Substitutions in a helical minibinder directed at RsfS

A tryptophan, set among the apolar and acidic side chains of a β-sheet, is the most distinctive residue of the site examined here on the bacterial ribosomal silencing factor RsfS. The site also takes in neighbouring loops and a helical stretch rich in aromatic residues. The binder is a 92-residue helical miniprotein. All structures and changes in binding described here are computed, and none is measured.

Target sequence: MEERELLRKIIGLLDDKKGEDIVAFKINEVSSLADYILICTANSEVHARALAETLIEEMKKKGVSYIAVEGKENSQWICVDYGEIIVHIMTAASREFYHLESIWGACEKITSESIDVGK

Starting binder sequence: SALDALIAFRLAFTQFVIFAAENIGKLKDLLPLIKLLERFAKKAAKEVMKKVDPSLSAKERKKQIKKEVEKYAEEHRDEFMKELEEIIKAQQ

Here is the predicted structure of the unmutated complex.
């Protein structure tokens, strides 16, 4: 499956379950970490856990398995690693405090509004 | 395994991002920070993988990797912060 198509599927799943401020960065030209970093805001730890669990379940139904999951036990910041795409599900407070997305400020930014645009 | 090493690298990268968090706003160009993060995370992963017990289950190896990454990152925090400070000074 093409990375952009996988990214679209993940964004759609998170959006459907009321994930907020969904943004991805195409980082492959500046880092070997992944092709995309995706960041999503949850409104609570319970919501963050629910988003991660739904993502994992729905992606498994599509034949896509994660490599690693971190943070499910203390769900202010959950990371679901799909290899080419690393998904961060964070409470608003954690997202603001860690400035994770600021690191990628020079990279191409993709939102739920723009994922189907810019071809 | 290659999967374990990838997990170690990504966990380490995140730990060093946490250390850098309050200082990101002081930088005009983030590429040097990204390269610093990669360098420290690669070195962390290499050293952590030397300590991983391959006979453990995948779940137990992941727990060991997490503990060893956290230990390594804390032990090298001052070295990382010193290099970050030099990057900040170079951009002023």
């Amino acid at each position: 499956m093409e990375e952009r198509e996988l990214l679209r599927k993940i964004i759609g799943l998170l959006d459907d379950k009321k994930g907020e401020d969904i943004v991805a960065f195409k980082i492959n030209e500046v880092s070997s970490l992944a092709d995309y970093i995706l960041i999503c805001t949850a409104n609570s730890e319970v919501h963050a856990r629910a988003l991660a669990e739904t993502l994992i379940e729905e992606m498994k139904k599509k034949g896509v398995s994660y490599i690693a999951v971190e943070g499910k036990e203390n769900s202010q910041w959950i990371c679901v690693d799909y290899g080419e795409i690393i998904v961060h599900i964070m409470t608003a407070a954690s997202r603001e405090f860690y400035h994770l997305e600021s690191i990628w400020g020079a990279c191409e930014k993709i939102t739920s509004e723009s994922i189907d645009v810019g071809k | 395994s290659a999967l374990d090493a990838l997990i170690a690298f990504r966990l380490a990268f995140t730990q060093f991002v946490i250390f850098a968090a309050e200082n990101i706003g002081k930088l005009k160009d983030l590429l040097p920070l990204i390269k610093l993060l990669e360098r420290f995370a690669k070195k962390a992963a290499k050293e952590v993988m030397k300590k991983v017990d391959p006979s453990l289950s995948a779940k137990e190896r992941k727990k060991q990797i997490k503990k060893e990454v956290e230990k390594y990152a804390e032990e090298h925090r001052d070295e990382f912060m010193k290099e970050l400070e030099e990057i900040i000074k170079a951009q002023q």

Each mutant is made from, and compared with, the parent sequence, meaning the best design up to that point. All substitutions are in the binder. The starting design cannot be placed on the target with confidence.

(1) Phe9Met and Ala21Leu in helix 1, with Glu38Lys in helix 2, give a mutant that underperforms in silico. Neither it nor the starting design has a reliable binding mode, so contacts cannot explain the difference. The starting design remains the parent sequence.

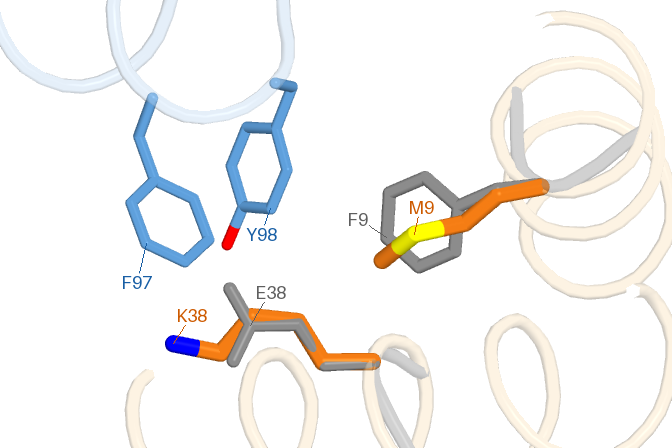
Glu38Lys and Phe9Met near target Phe97 and Tyr98, with the old binder overlaid on the new pose, old side chains gray, new ones orange and target residues blue. Here and below, any dashes link polar atoms that lie close in one sampled model; some don't hold up in repeat predictions, and the text doesn't count them.

(2) With Ile7Val and Phe9Tyr, both in helix 1, the binder is predicted to bind more tightly. A defined complex now emerges, in which Val7 rests against target Glu70 and Tyr9 against target Leu33. Tyrosine keeps a ring suited to leucine while adding a polar tip, and valine slightly trims an apolar side chain, but this mutant does not separate their effects. Both are carried forward.

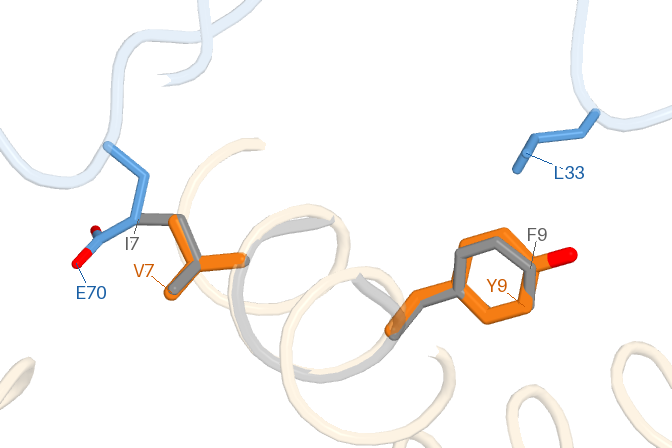
Ile7Val and Phe9Tyr with target Leu33 and Glu70, the old binder overlaid on the new pose.

(3) Arg10Glu and Leu37Val together weaken predicted binding. In the parent sequence, Arg10 forms a salt bridge with target Asp81 and Leu37 lies against target Ile103, whereas the mutant's placement is uncertain. A glutamate facing an aspartate would plausibly turn attraction into repulsion, although the shorter valine may also cost some packing. Neither is kept.

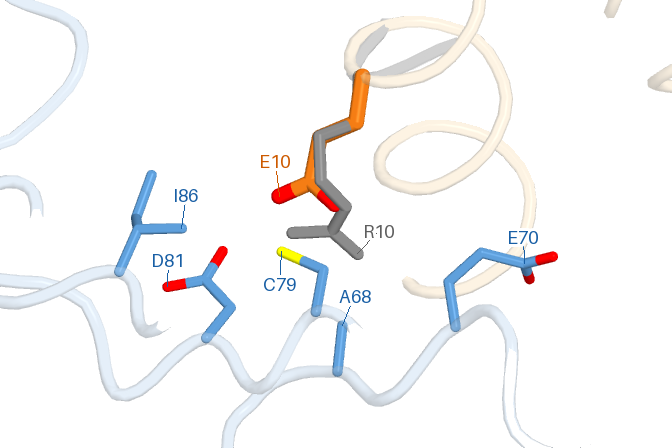
Arg10Glu overlaid on the parent pose, with target Ala68, Glu70, Cys79, Asp81 and Ile86.

(4) The mutant carrying Phe13Glu, Thr14Met and Glu38Tyr underperforms by a wide margin in silico. Beforehand, Phe13 sits against target Leu33 and Trp104, Thr14 meets target Trp77, and Glu38 hydrogen-bonds to target Ser31 and the backbone of Ser32. Afterwards no dependable complex is found. A charge in an apolar patch and a bulky ring at a polar contact are both likely liabilities, and the parent sequence stands.

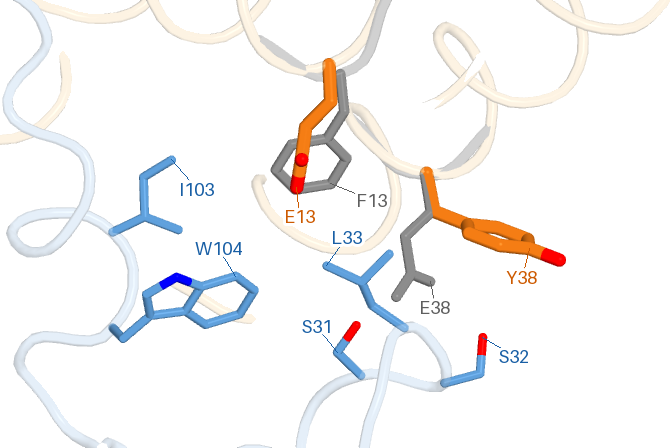
Glu38Tyr and Phe13Glu overlaid on the parent pose, with target Ser31, Ser32, Leu33, Ile103 and Trp104.

(5) Val7Asn, Lys35Thr and Lys59Arg, one in each of helices 1 to 3, yield a binder predicted to bind far more weakly. In the parent sequence, Val7 contacts target Glu70, Lys35 grazes target Val30, and Lys59 pairs with target Glu73. The mutant has no settled position and is dropped. Arginine preserves the charge, so the contacts offer no obvious cause, though asparagine and threonine are both poor helix formers.

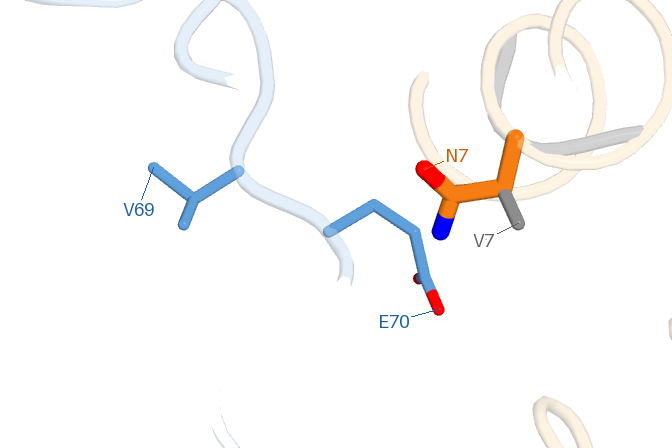
Val7Asn overlaid on the parent pose, with target Val69 and Glu70.

(6) Phe13Met alone causes a large loss of predicted affinity. The phenyl ring lies against target Leu33 and Trp104, and with methionine in its place the binder no longer docks convincingly. Because methionine is also apolar, the result suggests that this patch needs the broad, rigid face of a ring as well as hydrophobicity. Phe13 stays.

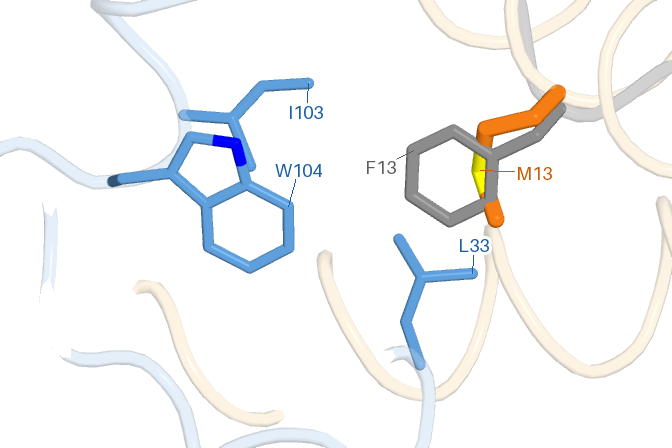
Phe13Met overlaid on the parent pose, with target Leu33, Ile103 and Trp104.

(7) Combining Lys35Leu and Lys42Ser in helix 2 gives a mutant that strongly underperforms in silico. The two lysines only brush target Val30 and Ser32, respectively, so their contacts do not account for the loss of a well-defined complex. Removing two positive charges may matter against an acidic target, but that is conjecture. Both lysines are retained.

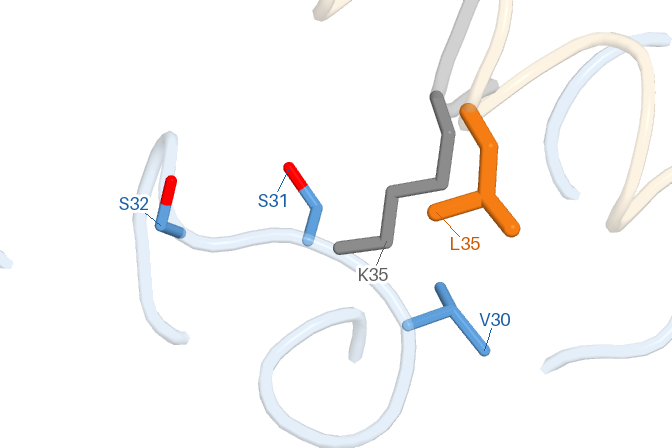
Lys35Leu with target Val30, Ser31 and Ser32.

(8) The single mutant Glu38Thr is predicted to bind much more weakly. Glu38 hydrogen-bonds to target Ser31 and the main chain of Ser32, while the threonine variant cannot be reliably positioned. Threonine can form hydrogen bonds too, but it is short and uncharged, and probably cannot engage this loop as the carboxylate does. It is not adopted.

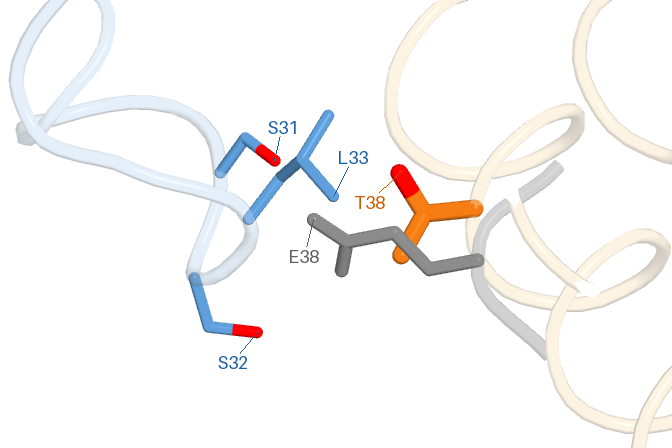
Glu38Thr with target Ser31, Ser32 and Leu33.

(9) Glu38Ile, at the same position, falls far below the parent sequence in silico. An isoleucine side chain cannot replace the hydrogen bonds to target Ser31 and Ser32, and the binding mode is again unresolved. With a polar and an apolar replacement both faring poorly, glutamate's reach and charge appear important, although both replacements are also β-branched and may strain the helix. Glu38 remains.

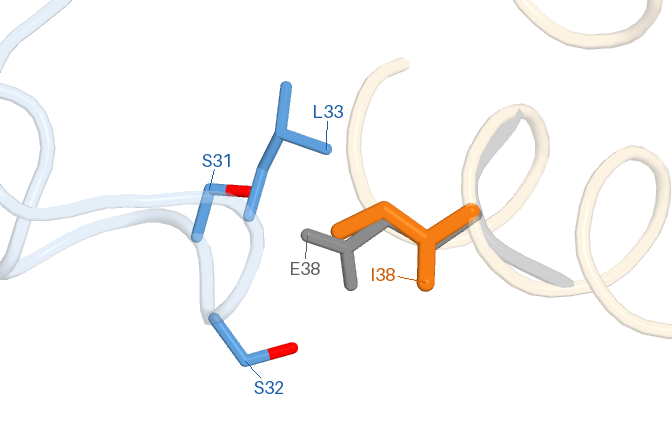
Glu38Ile overlaid on the parent pose, with target Ser31, Ser32 and Leu33.

(10) Ala21Ser, in helix 1, outperforms the parent sequence in silico. Alanine makes no persistent contact here, whereas serine lies against target Tyr98, and elsewhere binder Lys66 gains a salt bridge with target Glu70. A small polar side chain may suit the edge of a tyrosine, and the distant gain hints at a modest resettling of the binder. Ser21 joins the parent sequence.

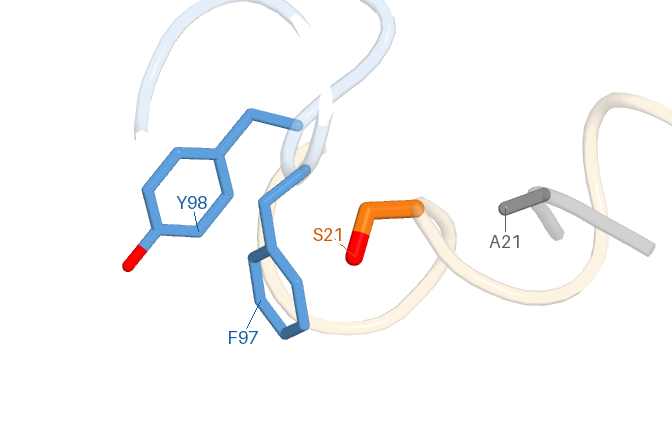
Ala21Ser with target Phe97 and Tyr98.

(11) Ser21Lys with Leu33Phe sharply lowers predicted affinity. Ser21 contacts target Tyr98, while the binder's own Leu33, in helix 2, has no lasting contact with the target. The mutant gives no trustworthy complex and is discarded. A long lysine may crowd the tyrosine, or phenylalanine may disturb the binder's internal packing, and the two possibilities cannot be told apart.

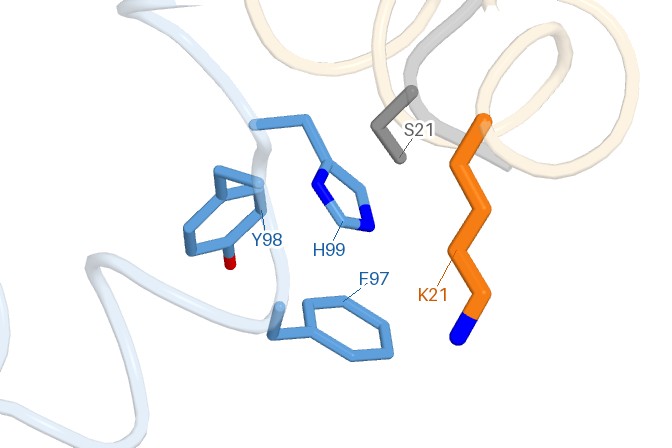
Ser21Lys with target Phe97, Tyr98 and His99.

(12) Tyr9Phe, which restores the starting residue, is predicted to bind more weakly. In the current parent sequence, Tyr9 both touches target Leu33 and hydrogen-bonds to target Ser32. Removing just the hydroxyl leaves the docking uncertain, which suggests that this bond helps to locate the binder and that tyrosine contributes to the gain in mutant 2. Tyr9 is kept.

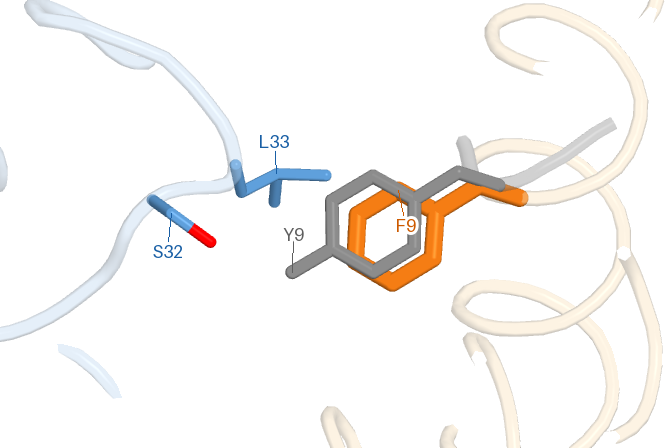
Tyr9Phe with target Ser32 and Leu33.

(13) Leu3Trp, Arg10Glu and Lys35Phe produce a mutant that underperforms heavily in silico. In the parent sequence, Leu3 meets target Ile67 and Lys35 hydrogen-bonds to the backbone of target Val30. Arg10 pairs with target Asp81, lies against target Ile86, and hydrogen-bonds to the backbone of target Leu33 and Gly83. The mutant lacks a credible placement and is set aside. Charge reversal is again a likely cause, but the two new aromatic residues may share the blame.

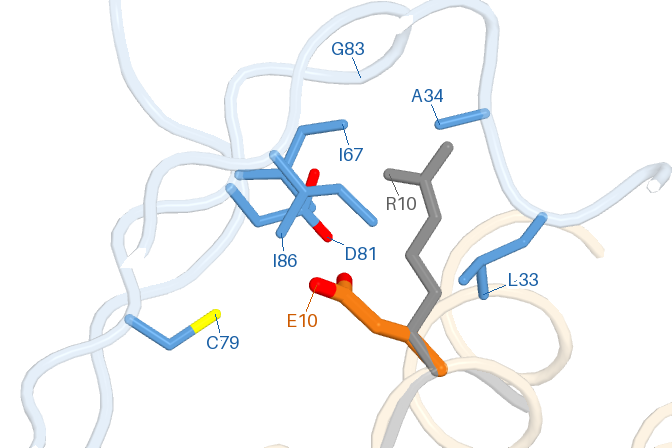
Arg10Glu overlaid on the parent pose, with target Leu33, Ala34, Ile67, Cys79, Asp81, Gly83 and Ile86.

(14) With Val7Arg and Arg10Ala, predicted binding is far weaker. Val7 contacts target Ala68 in the parent sequence, and alanine cannot supply the salt bridge or backbone hydrogen bonds of Arg10. No clear binding mode survives, so an arginine one helical turn away apparently does not compensate, and it may itself fit poorly. The parent sequence is unchanged.

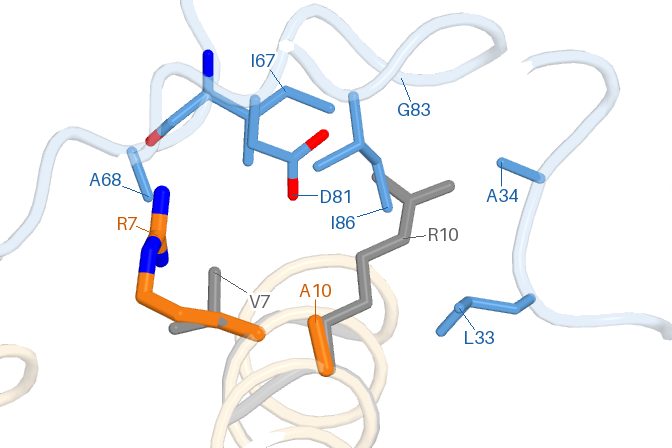
Arg10Ala and Val7Arg overlaid on the parent pose, with target Leu33, Ala34, Ile67, Ala68, Asp81, Gly83 and Ile86.

(15) The pair Leu3Met and Leu31Pro underperforms in silico. Leu3 rests on target Ile67 and Leu31 makes glancing contact with target Val30, while the mutant's orientation is in doubt. Proline lacks a backbone amide hydrogen and could distort helix 2, though a cost from methionine is not excluded. Neither is carried forward.

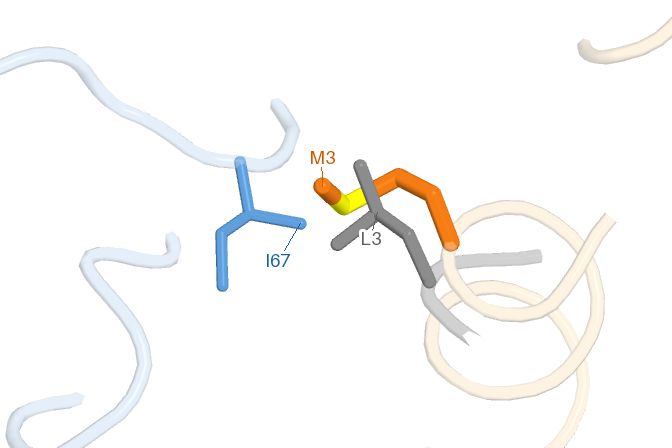
Leu3Met with target Ile67.

(16) Leu3Arg, Leu6Arg and Gly25Leu, all in helix 1, give a binder predicted to bind far more tightly. Arg3 keeps the contact with target Ile67, presumably through its aliphatic stem. Where Leu6 only skims target Ile67, Arg6 lies against target Ile67 and Gly83, forms a salt bridge with target Asp81, and hydrogen-bonds to the backbone of target Leu33 and Gly83. Leu25 reaches target His99, whereas glycine has no steady partner.

Arg10 meanwhile gives up those same backbone hydrogen bonds and its packing against target Gly83. It still pairs with target Asp81, and adds a salt bridge with target Glu70 and a contact with target Cys79. Binder Lys62 also settles against target Glu70. Sharing the acidic surface between two arginines is a plausible source of the gain, but no substitution is tested alone. All three enter the parent sequence.

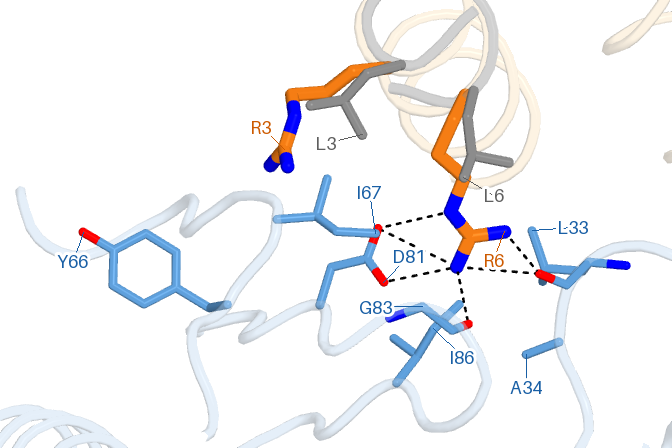
Leu6Arg and Leu3Arg with target Leu33, Ala34, Tyr66, Ile67, Asp81, Gly83 and Ile86.

(17) Arg3Trp, Phe13Arg and Ile24Val bring a steep fall in computed affinity. In the parent sequence, Arg3 contacts target Ile67, Phe13 contacts target Leu33 and Trp104, and Ile24 contacts target His99 and Ile103. The mutant cannot be docked with any assurance and is not kept. Given the result with methionine, a charge at position 13 is the leading suspect, although the other substitutions may contribute.

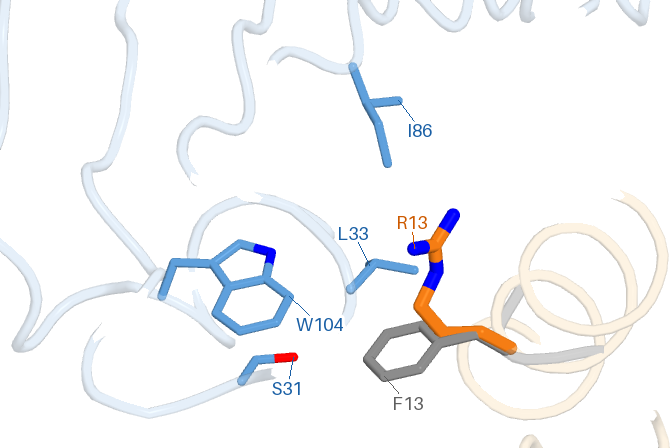
Phe13Arg overlaid on the parent pose, with target Ser31, Leu33, Ile86 and Trp104.

(18) Leu25Glu on its own is predicted to bind more weakly. The complex stays well defined, but glutamate does not maintain leucine's contact with target His99. Binder Ile24 gains a contact with target Ser102, while binder Lys62 loses its salt bridge with target Glu70. An apolar side chain seems to suit the histidine ring better than a carboxylate does, and Leu25 is retained.

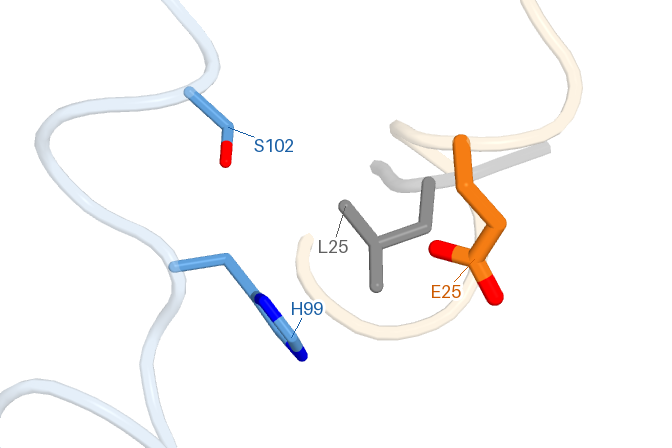
Leu25Glu with target His99 and Ser102.

(19) The mutant with Arg6Lys, Arg10Gly and Lys42Asn greatly underperforms in silico. Lys6 preserves the salt bridge with target Asp81 and the hydrogen bond to the target Leu33 backbone, but loses the bond to target Gly83 and the contact with target Ile67. Gly10 merely grazes target Leu33, giving up arginine's salt bridges and packing, and Asn42 loses a marginal contact with target Ser32.

Elsewhere, binder Val7 regains target Ala68 and binder Lys66 pairs with target Glu70, against which binder Lys62 no longer rests. Removal of the Arg10 side chain probably dominates, and glycine may also loosen the helix, though neither effect is isolated. The substitutions are not kept.

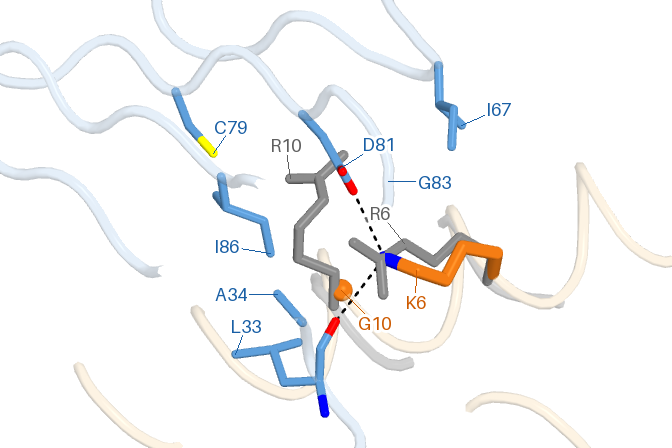
Arg6Lys and Arg10Gly with target Leu33, Ala34, Ile67, Cys79, Asp81, Gly83 and Ile86.

The best design overall is mutant 16, which differs from the start by Leu3Arg, Leu6Arg, Ile7Val, Phe9Tyr, Ala21Ser and Gly25Leu. It is predicted to bind far more tightly than the starting design, and its interface is modelled with confidence.

Final binder sequence: SARDARVAYRLAFTQFVIFASENILKLKDLLPLIKLLERFAKKAAKEVMKKVDPSLSAKERKKQIKKEVEKYAEEHRDEFMKELEEIIKAQQ

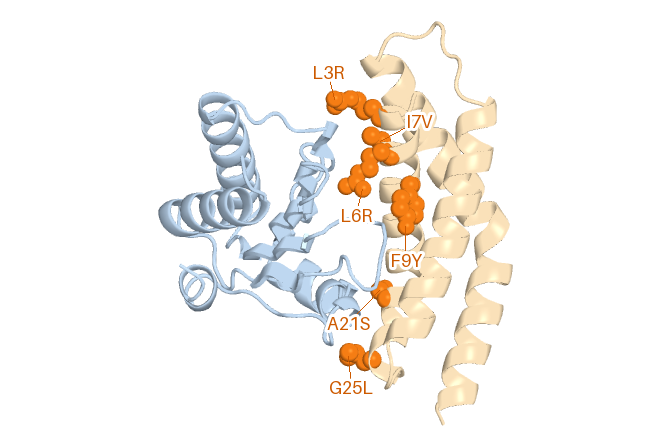
The final complex, with the target pale blue, the binder pale orange and the side chains that differ from the start as orange spheres.

The predictions favor a binder that presents positive charge to the acidic strands of RsfS. Arginines at binder positions 6 and 10 share target Asp81, with the first also bonding to the target backbone and the second joining binder Lys62 at target Glu70. Beside them, the favored residue at position 13 is phenylalanine, lying against target Leu33 and Trp104. The target loop from Val30 to Ser32 is best met with hydrogen bonds, supplied by a tyrosine at binder position 9, a glutamate at 38 and a lysine at 35.

Farther along helix 1, the models prefer a small serine at position 21 against target Tyr98 and a leucine at 25 against target His99. Binder Val17, Ile24, Leu30 and Ile34 provide apolar cover for target Ile103, and binder Thr14 and Ile18 meet target Trp77, although none of these six is tested singly. The predictions argue against acidic or very small residues at position 10, methionine or a charge at 13, loss of the hydroxyl at 9, β-branched residues at 38 and glutamate at 25. Less certainly, they also disfavor removing the lysines at 35 and 42 or placing proline in helix 2.